The target is a TipAS antibiotic-recognition domain-containing protein from Lachnospiraceae.

Target sequence: MIRQIIYDDNFDLLAALEEHLRALEDQKTHVDALIALVTKSILTLKGETTMNDKEKFETFKEDIIRRHEEQYGAEVREKYGDEGIDEAHRKIRNMSESDYERFKDLSDEIRKCLEKAVRAGISCDSEEARRIVTLHKDWLCMTWKEYTKAAHQAVASTYISDERFRLYYDRNVSGCAEFLEKAIRCYTGAAE

Starting nanobody, numbered sequentially along its chain: QVQLQESGGGLVQAGGSLRLSCAASGSILSLDPMGWYRQAPGKQRELVAAISSRGGTRYANSVKGRFTISRDNAANTVYLQMNSLKPEDTAVYYCNVEIFFIFFPYIDYWGQGTQVTVSS

Here is the predicted structure of the unmutated complex.
Amino acid sequence: MIRQIIYDDNFDLLAALEEHLRALEDQKTHVDALIALVTKSILTLKGETTMNDKEKFETFKEDIIRRHEEQYGAEVREKYGDEGIDEAHRKIRNMSESDYERFKDLSDEIRKCLEKAVRAGISCDSEEARRIVTLHKDWLCMTWKEYTKAAHQAVASTYISDERFRLYYDRNVSGCAEFLEKAIRCYTGAAE
Amino acid sequence: QVQLQESGGGLVQAGGSLRLSCAASGSILSLDPMGWYRQAPGKQRELVAAISSRGGTRYANSVKGRFTISRDNAANTVYLQMNSLKPEDTAVYYCNVEIFFIFFPYIDYWGQGTQVTVSS
């Protein structure tokens, strides 16, 4: 009994260490890339080099990530975990300009569709509500490590409890944040 | 609070140039990115250009090579240099600041807009 517990065949220490090493190598690669971008930014400000369009876009993404980390990193890491936030940063770094444009456009489309649905009195279990939830899932998956219905419900609850996000959805039409939260619960089913 | 005031719009001949300015008030330099959107009659508002505090940029394909966004962090001001203007560039141009949130919709602030009219 005790010998089997100590030598649990389902635990793979080597695989755990290899994953940790991969995570550390990824962190190092990111830091090296950031140093290179900052170094080139410094040289550009001194007039000693120029950045091409790709490098300018990479700098743009890094600045957004850095500002988010500085202002909200502690809050979101406590709520959603370091691994989830680090993966979201990685996904943003890997976005092309067209991916980033779609990321922004999709957020706006969701809000506009919500406003239309709420104005029309559409039910949260309707086909249009289900389409909006699918758009919202697609938007989350652009930055999420792994999609789960429970995580989707948890984020939706934040939209009605946090004024910053409720006001985004309700900016033009009152009730959009509540509609989205209810529609997500309908789409994700009997999540209990 | 963030308030944005655009200036520099006007009437210009095709092939001409304009420089738009957007002065920001408040602690705007902690907010990334800043940028310009435009809305032509009968069209939806669209991105023109955006810039981060360290000079990272994005441009709409329709303006690449003709428009240049820049930023003076000491003056809390963003600029759009518009060269080789075409009648299709006629629109109201809006200054914008975004607060990015991972997993959440971003928060944005908008100026009142400045009219740019490009004649043949």
């Amino acid at each position: 009994m005790i010998r089997q517990i100590i030598y649990d065949d389902n635990f793979d220490l080597l695989a755990a260490l290899e994953e940790h090493l991969r995570a550390l190598e990824d962190q190092k690669t990111h830091v090296d890339a950031l140093i290179a971008l900052v170094t080139k930014s410094i040289l550009t400000l001194k007039g000693e080099t120029t950045m091409n369009d790709k490098e300018k876009f990479e700098t743009f993404k890094e600045d957004i990530i850095r500002r988010h980390e500085e202002q909200y990193g502690a809050e979101v890491r406590e709520k959603y975990g370091d691994e989830g936030i680090d993966e979201a940063h990685r996904k943003i770094r890997n976005m092309s300009e067209s991916d980033y444009e779609r990321f922004k456009d999709l957020s706006d489309e969701i809000r506009k569709c919500l406003e239309k649905a709420v104005r029309a009195g559409i039910s949260c279990d309707s086909e249009e509500a289900r389409r909006i939830v699918t758009l919202h899932k697609d938007w989350l998956c652009m930055t999420w490590k792994e999609y789960t219905k429970a995580a989707h419900q948890a984020v939706a609850s934040t939209y009605i409890s946090d004024e910053r996000f409720r006001l985004y959805y309700d900016r033009n039409v009152s009730g959009c944040a509540e509609f989205l939260e209810k529609a997500i619960r309908c789409y994700t089913g009997a999540a209990e | 609070q963030v308030q944005l005031q655009e200036s520099g719009g006007g009437l210009v001949q095709a092939g001409g140039s304009l420089r738009l300015s957007c002065a920001a008030s408040g602690s705007i330099l902690s907010l990334d990115p800043m940028g310009w959107y435009r809305q032509a009659p009968g069209k939806q508002r669209e991105l023109v250009a955006a810039i981060s505090s360290r000079g990272g940029t994005r441009y709409a394909n329709s303006v690449k090579g003709r428009f240049t966004i820049s930023r003076d962090n000491a003056a809390n001001t963003v600029y759009l240099q518009m060269n080789s203007l075409k009648p299709e560039d006629t629109a109201v141009y809006y200054c914008n600041v975004e607060i990015f949130f991972i997993f959440f919709p971003y928060i944005d602030y908008w100026g009142q807009g400045t009219q740019v009219t490009v004649s043949s």

All structures and binding outcomes here are computed predictions, with no experimental measurements behind them.

## Position 52 in CDR2

Problem: What happens to binding when the binder carries p.Ser52Arg?

Solution: Predicted binding deteriorates sharply. Ser52 sits against the target's Phe60 and Asp63 and hydrogen-bonds to the latter. With arginine, the binder cannot be placed reliably. A positive charge might seem to suit Asp63, but the long side chain probably lacks room. We keep the starting design.

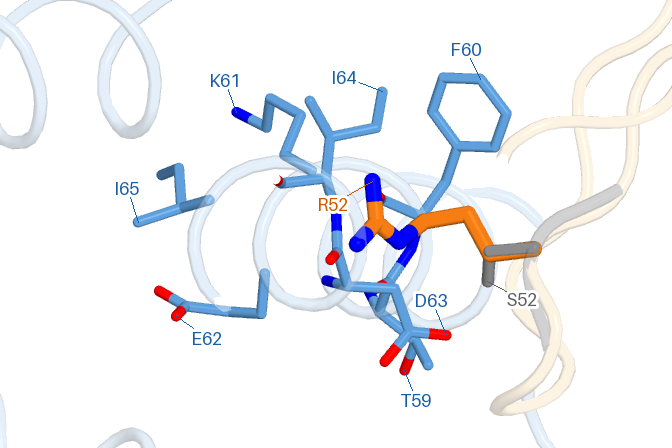
p.Ser52Arg is laid onto the earlier pose, with the old side chain gray, the new one orange and target residues, including Phe60 and Asp63, blue. Here and below, any dashes link polar atoms that lie close in one sampled model; some don't hold up in repeat predictions, and the text doesn't count them.

## Positions 33 and 58

Problem: Should p.Pro33Ile/p.Arg58Glu be considered a gain-of-binding variant?

Solution: No, it loses much of its predicted binding. Pro33 in CDR1 touches the target's Phe60 and Ile64, while Arg58 in CDR2 lies against the target's aromatic Phe57, Phe60 and Tyr100. Glutamate could relieve repulsion from nearby target Lys104, yet no dependable complex emerges. Disturbed packing is plausible, though we cannot blame either substitution alone.

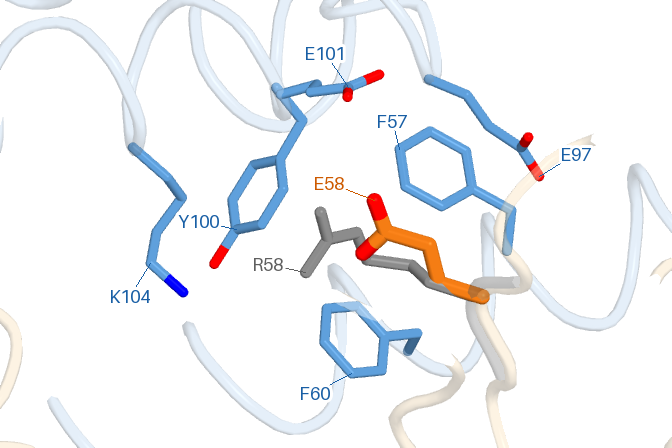
p.Arg58Glu is overlaid on the earlier pose near target Phe57, Phe60, Tyr100 and Lys104.

## Position 54 in CDR2

Problem: Would p.Arg54Asp be considered an affinity-maturing change?

Solution: No, it severely erodes predicted affinity. Arg54 forms a salt bridge and a backbone hydrogen bond with target Asp63, although it also lies near the like-charged target Arg66. The variant's pose is uncertain. Placing a second carboxylate beside Asp63 may cost more than any attraction to Arg66 repays.

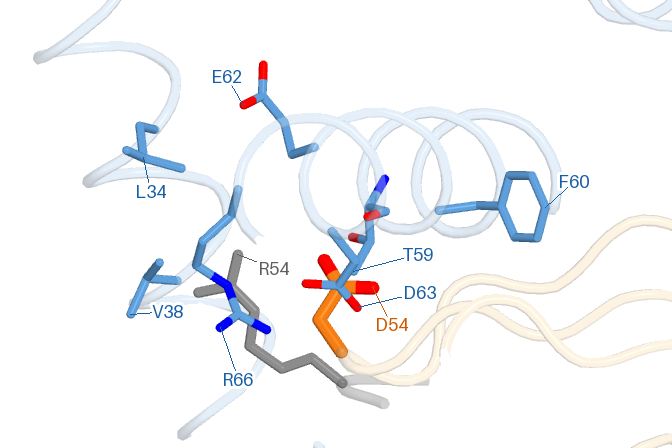
p.Arg54Asp is overlaid on the earlier pose near target Glu62, Asp63 and Arg66.

## Position 32 in CDR1

Problem: Judge the p.Asp32Asn variant: does binding drop?

Solution: Yes, it is predicted to drop steeply. Asp32 forms a salt bridge with target Arg67, despite lying close to the target's acidic Asp63. Asparagine keeps roughly the shape but removes the charge, and the binder finds no convincing placement. That suggests the charge itself matters.

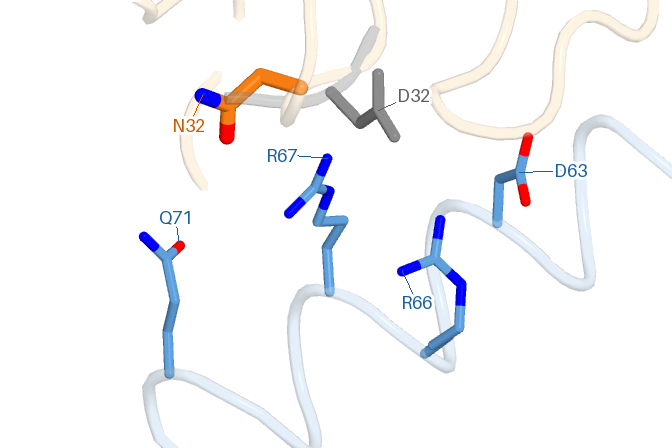
p.Asp32Asn is overlaid on the earlier pose near target Asp63 and Arg67.

## Position 33 in CDR1

Problem: How would p.Pro33Glu change the interaction with the target?

Solution: The prediction is that it would hardly change it. Of proline's two target partners, glutamate keeps Phe60 and loses Ile64, while adding a salt bridge to target Lys104. Among other shifts, binder Arg54 loses its salt bridge to target Asp63, so gains and losses may cancel. The starting design remains the best design so far.

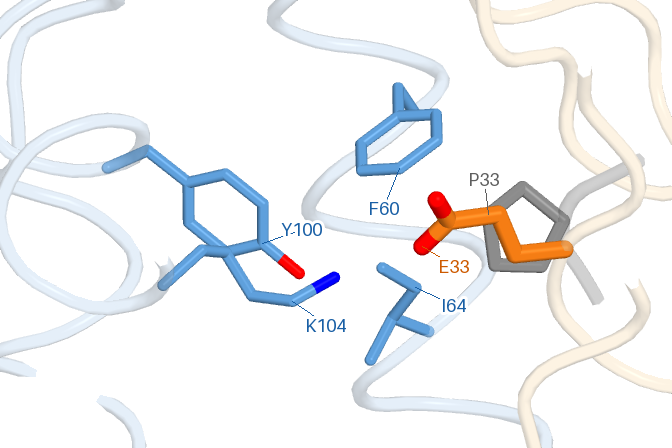
p.Pro33Glu is shown with target Phe60, Ile64, Tyr100 and Lys104.

## An aromatic ring at position 52

Problem: Say we engineer p.Ser52Phe into the binder. Gain, loss, or no real change?

Solution: A large predicted loss. Phenylalanine cannot supply serine's hydrogen bond to target Asp63, and the prospect of stacking on target Phe60 yields no trustworthy pose. Two chemically different but bulky replacements now fare badly, suggesting that this position needs something small.

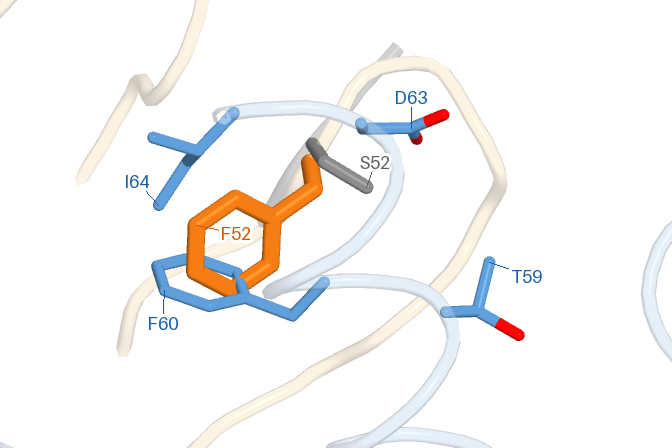
p.Ser52Phe is overlaid on the earlier pose near target Phe60 and Asp63.

## Position 57 in CDR2

Problem: What happens to binding when the binder carries p.Thr57Asp?

Solution: Predicted binding stays about level. Thr57 meets target Lys56 through a hydrogen bond between their backbones, whereas aspartate forms a salt bridge with that lysine. One polar link appears to replace another without net benefit, and the substitution is not kept.

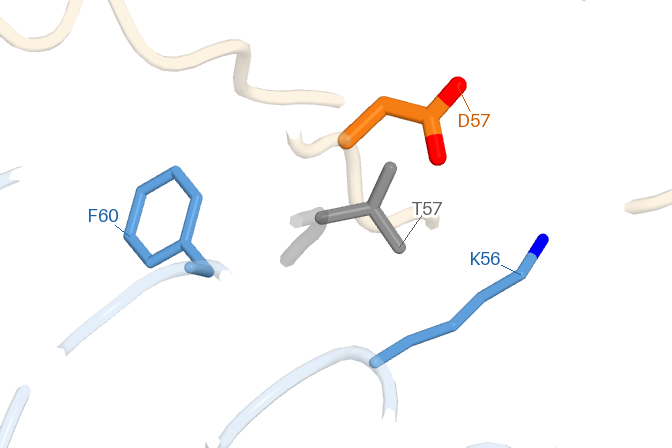
p.Thr57Asp is shown with target Lys56 and Phe60.

## Positions 30 and 56

Problem: Should p.Ser30Leu/p.Gly56Val be considered a gain-of-binding variant?

Solution: No, it is predicted to lose binding. Ser30 in CDR1 only grazes target Arg67 and Gln71, and Gly56 in CDR2 brushes target Lys56, Thr59, Phe60 and Asp63. Enlarging both leaves the binder's position unresolved. Valine may crowd the target or restrict the loop's backbone, but its effect cannot be separated from leucine's.

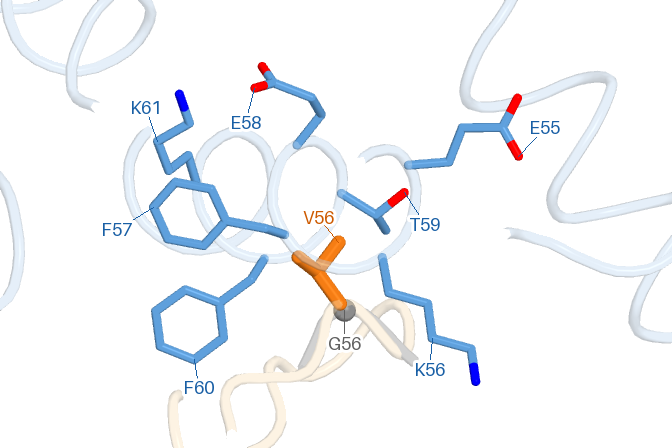
p.Gly56Val is overlaid on the earlier pose near target Lys56, Thr59 and Phe60.

## Positions 32 and 103

Problem: Would p.Asp32Ser/p.Phe103Leu mature affinity?

Solution: No, computed affinity erodes badly. Serine removes the charge that pairs with target Arg67. In CDR3, leucine replaces a ring nestled among target Tyr80, Gly84, Ile85, Ala88 and Trp144. No reliable complex results. Given p.Asp32Asn, the missing charge could suffice, so leucine's share is unknown.

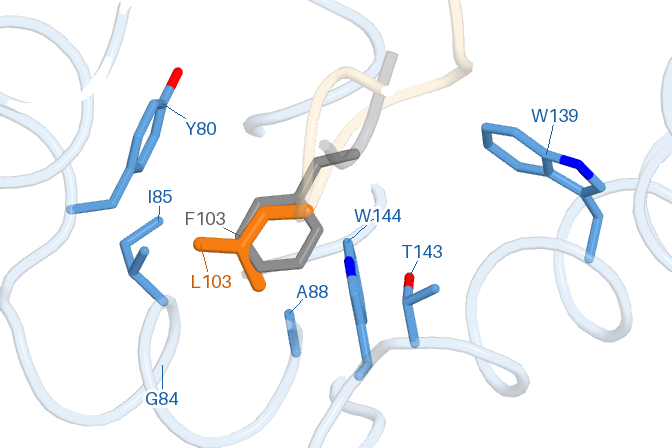
p.Phe103Leu is shown with target Tyr80, Ile85, Ala88 and Trp144.

## Positions 33 and 102

Problem: Judge the p.Pro33Met/p.Ile102Met variant: does binding drop?

Solution: Yes, modelled binding falls a long way. Pro33 rests on target Phe60 and Ile64. Ile102 in CDR3 contacts target His68, Ala88, His89 and Ile92, with a backbone hydrogen bond to His68. The variant has no well-defined pose. Flexible methionines may fit these spots poorly, but either substitution could be responsible.

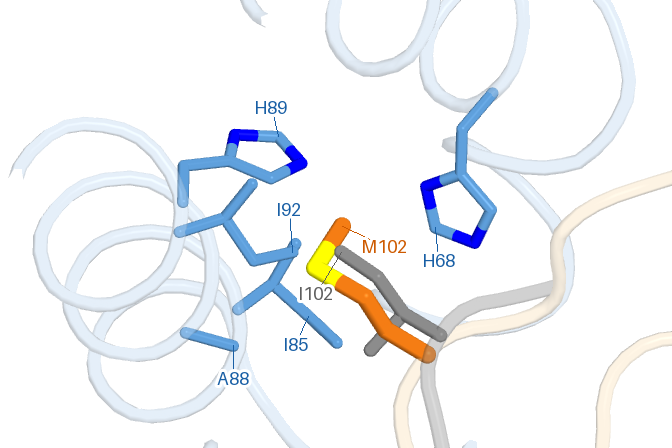
p.Ile102Met is shown with target His68, Ala88, His89 and Ile92.

## Position 101 in CDR3

Problem: How would p.Phe101Leu change the interaction?

Solution: Its predicted strength would stay much the same. Phe101 touches target Tyr72 and Phe165, whereas leucine touches Tyr72 and His68. The whole binder shifts: its Pro33 leaves target Phe60 and Ile64, while its Leu29 reaches Phe60 and its Ser27 hydrogen-bonds to target Arg67 and Gln71. These contacts may compensate for those lost. We stay with the starting design.

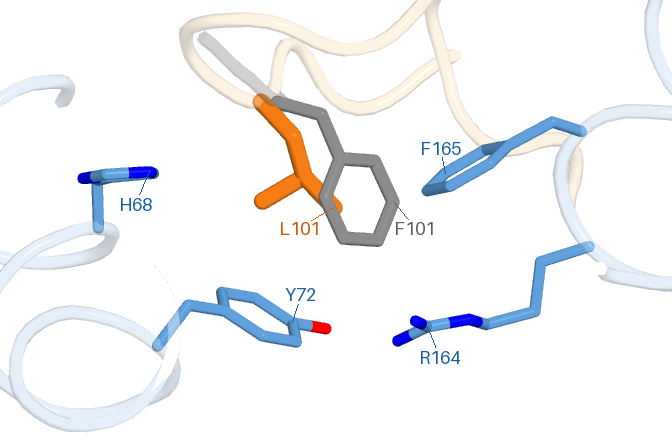
p.Phe101Leu is shown with target His68, Tyr72 and Phe165.

## Threonine at position 33

Problem: Say we introduce p.Pro33Thr. Gain, loss, or no real change?

Solution: A large predicted gain. Threonine keeps proline's contact with target Phe60 and gives up the one with Ile64. Binder Ile107 reaches target Arg164, but other packing is lost, so the contacts do not explain the improvement. Perhaps a small residue free of proline's ring lets CDR1 settle more comfortably. This becomes the best design so far, and we carry Thr33 forward.

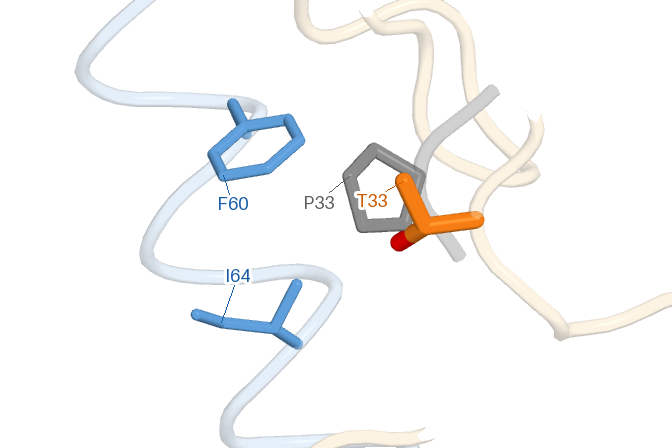
p.Pro33Thr is shown with target Phe60 and Ile64.

## Position 55 in CDR2

Problem: What happens to binding when we add p.Gly55Leu?

Solution: Binding is expected to deteriorate greatly. Gly55 makes only glancing contact with target Asp63, yet with leucine the binder cannot be positioned with any certainty. Glycine may permit a turn or a close approach that leucine prevents. Sparse contact need not mean spare room.

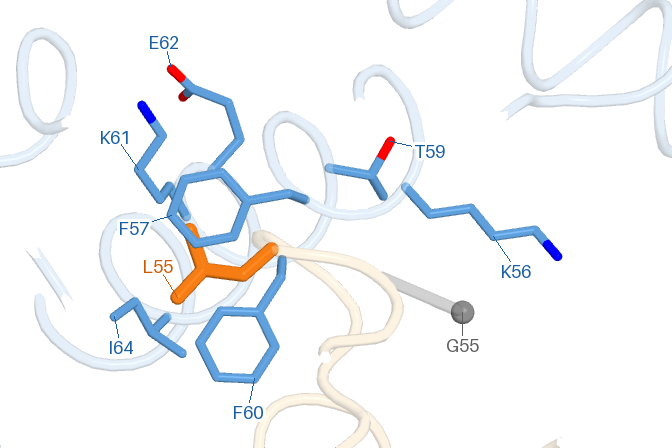
p.Gly55Leu is overlaid on the earlier pose near target Lys56, Thr59 and Phe60.

## Position 103 in CDR3

Problem: Should p.Phe103Ile be considered a gain-of-binding variant?

Solution: No, it suffers a large predicted loss. In the best design so far, binder Phe103 touches target Tyr80, Ile85, Ala88, Thr143 and Trp144. Isoleucine retains only Ile85, and backbone hydrogen bonds from CDR2 to target Lys56 and Asp63 also disappear. Hydrophobicity alone seems insufficient, and the pocket probably needs the ring's breadth and reach.

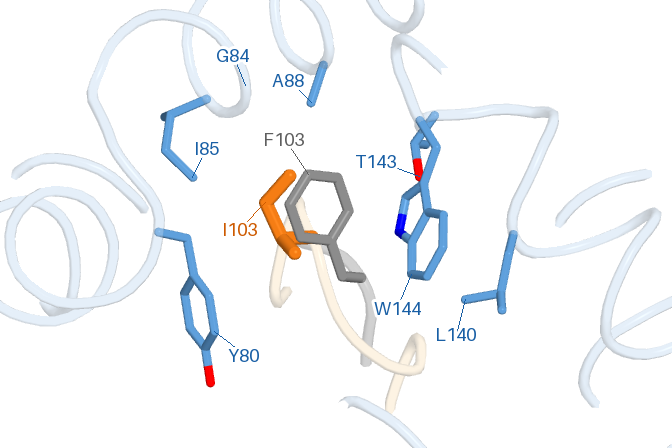
p.Phe103Ile is shown with target Tyr80, Ile85, Ala88, Thr143 and Trp144.

## Position 104 in CDR3

Problem: Would p.Phe104His be considered an affinity-maturing change?

Solution: Yes, predicted affinity improves. Phe104 lies among target Tyr80, Val155, Thr158, Tyr159 and Phe165. Histidine keeps these neighbours and now hydrogen-bonds to Thr158. A ring bearing polar nitrogens probably suits a pocket lined with both aromatic faces and hydroxyls. His104 joins Thr33 in the best design so far.

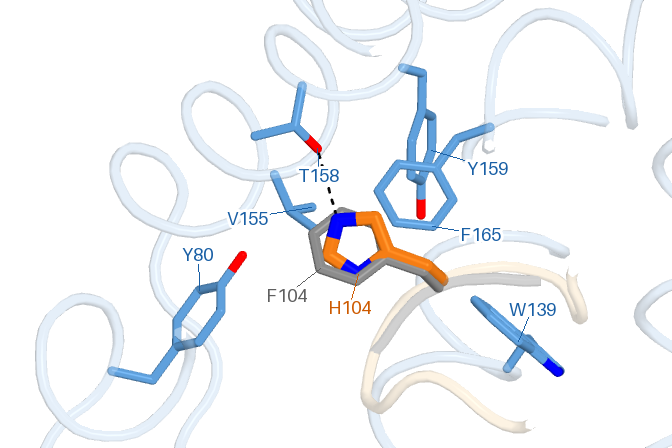
p.Phe104His is shown with target Tyr80, Val155, Thr158, Tyr159 and Phe165.

## Position 98 in CDR3

Problem: Judge the p.Glu98Trp variant: does binding drop?

Solution: Yes, computed binding drops heavily. Glu98 forms a salt bridge with target Lys104, which tryptophan scarcely reaches. New contacts appear elsewhere, including a hydrogen bond from binder His104 to target Tyr80, but they apparently cannot replace the charge pair. We keep glutamate.

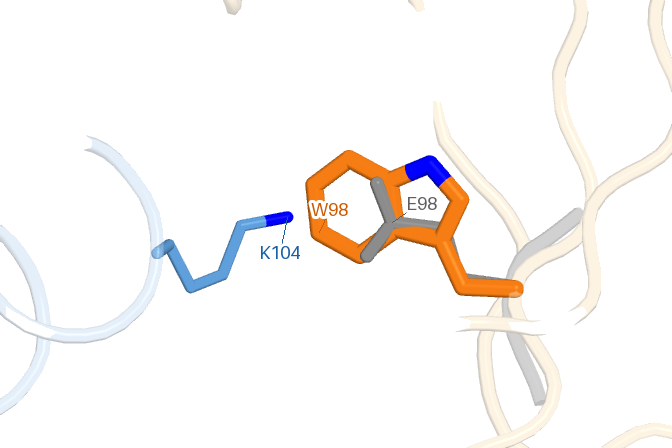
p.Glu98Trp is shown with target Lys104.

## Position 28 in CDR1

Problem: How would p.Ile28Gln change the interaction?

Solution: It is predicted to make little difference. Ile28 only skims target Arg67, and glutamine makes no lasting contact with the target. Some contacts are added in CDR3 without evident benefit. This peripheral side chain probably contributes little, and the substitution is not carried forward.

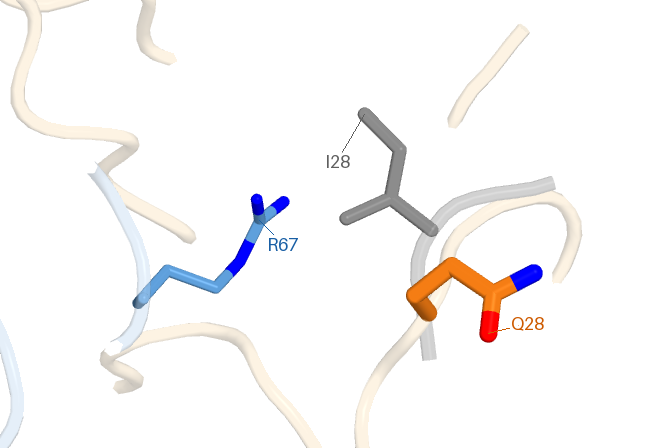
p.Ile28Gln is shown with target Arg67.

## Positions 101 and 102

Problem: Say we engineer p.Phe101Tyr/p.Ile102Val into the binder. Gain, loss, or no real change?

Solution: A predicted gain. Tyr101 keeps phenylalanine's contacts with target Tyr72, Val76 and Phe165, loses Arg164, and adds a hydrogen bond to target Glu75. Val102 preserves the backbone hydrogen bond to target His68 and the packing against His68 and Val76, while trading target Ala88 for Tyr80 and Ile85. The new hydroxyl and the smaller branched side chain could each help, but neither is tested alone. Both are kept.

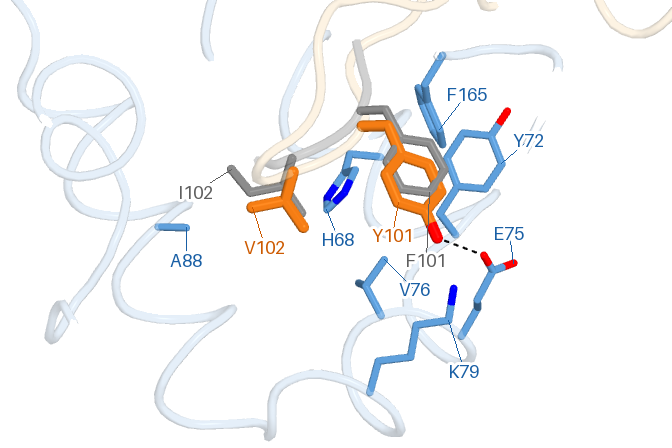
p.Phe101Tyr/p.Ile102Val is shown with target His68, Tyr72, Glu75, Val76 and Phe165.

## What this target wants from a binder

The best design overall carries p.Pro33Thr/p.Phe101Tyr/p.Ile102Val/p.Phe104His. It is predicted to bind far better than the start, and its interface is modelled with confidence.

Final sequence: QVQLQESGGGLVQAGGSLRLSCAASGSILSLDTMGWYRQAPGKQRELVAAISSRGGTRYANSVKGRFTISRDNAANTVYLQMNSLKPEDTAVYYCNVEIFYVFHPYIDYWGQGTQVTVSS

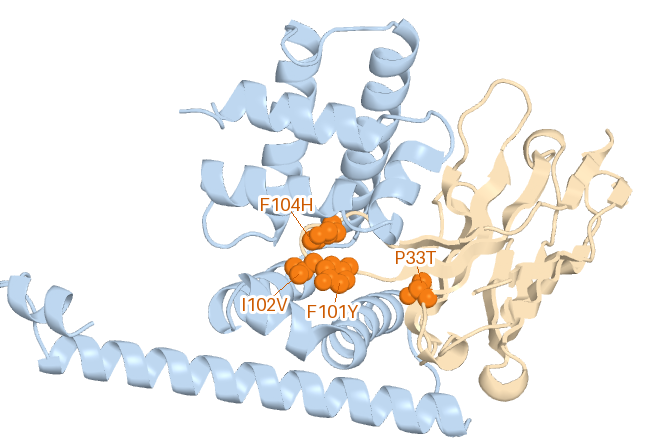
The final complex shows the target in pale blue and the binder in pale orange, with side chains that differ from the start as orange spheres.

The predictions favor a CDR3 that fits rings and compact hydrophobic side chains among the target's helices. Binder Phe100 meets target Ile64, His68 and Ile92, binder Phe103 reaches target Tyr80 and Trp144, and binder Pro105 rests among target Tyr159, Phe165, Tyr168 and Tyr169. Polar rings appear welcome where they preserve packing and find a partner: His104 with target Thr158, and Tyr101, tested together with Val102, with target Glu75.

Around the target's Phe60 and Asp63, the predictions favor small binder residues: threonine at 33, serine at 52 and glycine at 55, and less certainly glycine at 56. They also favor keeping the binder's acidic Asp32 and Glu98 opposite target Arg67 and Lys104, respectively, and its Arg54 beside target Asp63.

They argue against bulk at binder positions 52 and 55, removing the charge at 32 or 98, reversing it at 54, and exchanging the ring at 103 for an aliphatic side chain. Nor is a new salt bridge enough by itself, since those introduced at 33 and 57 leave predicted binding about where it was.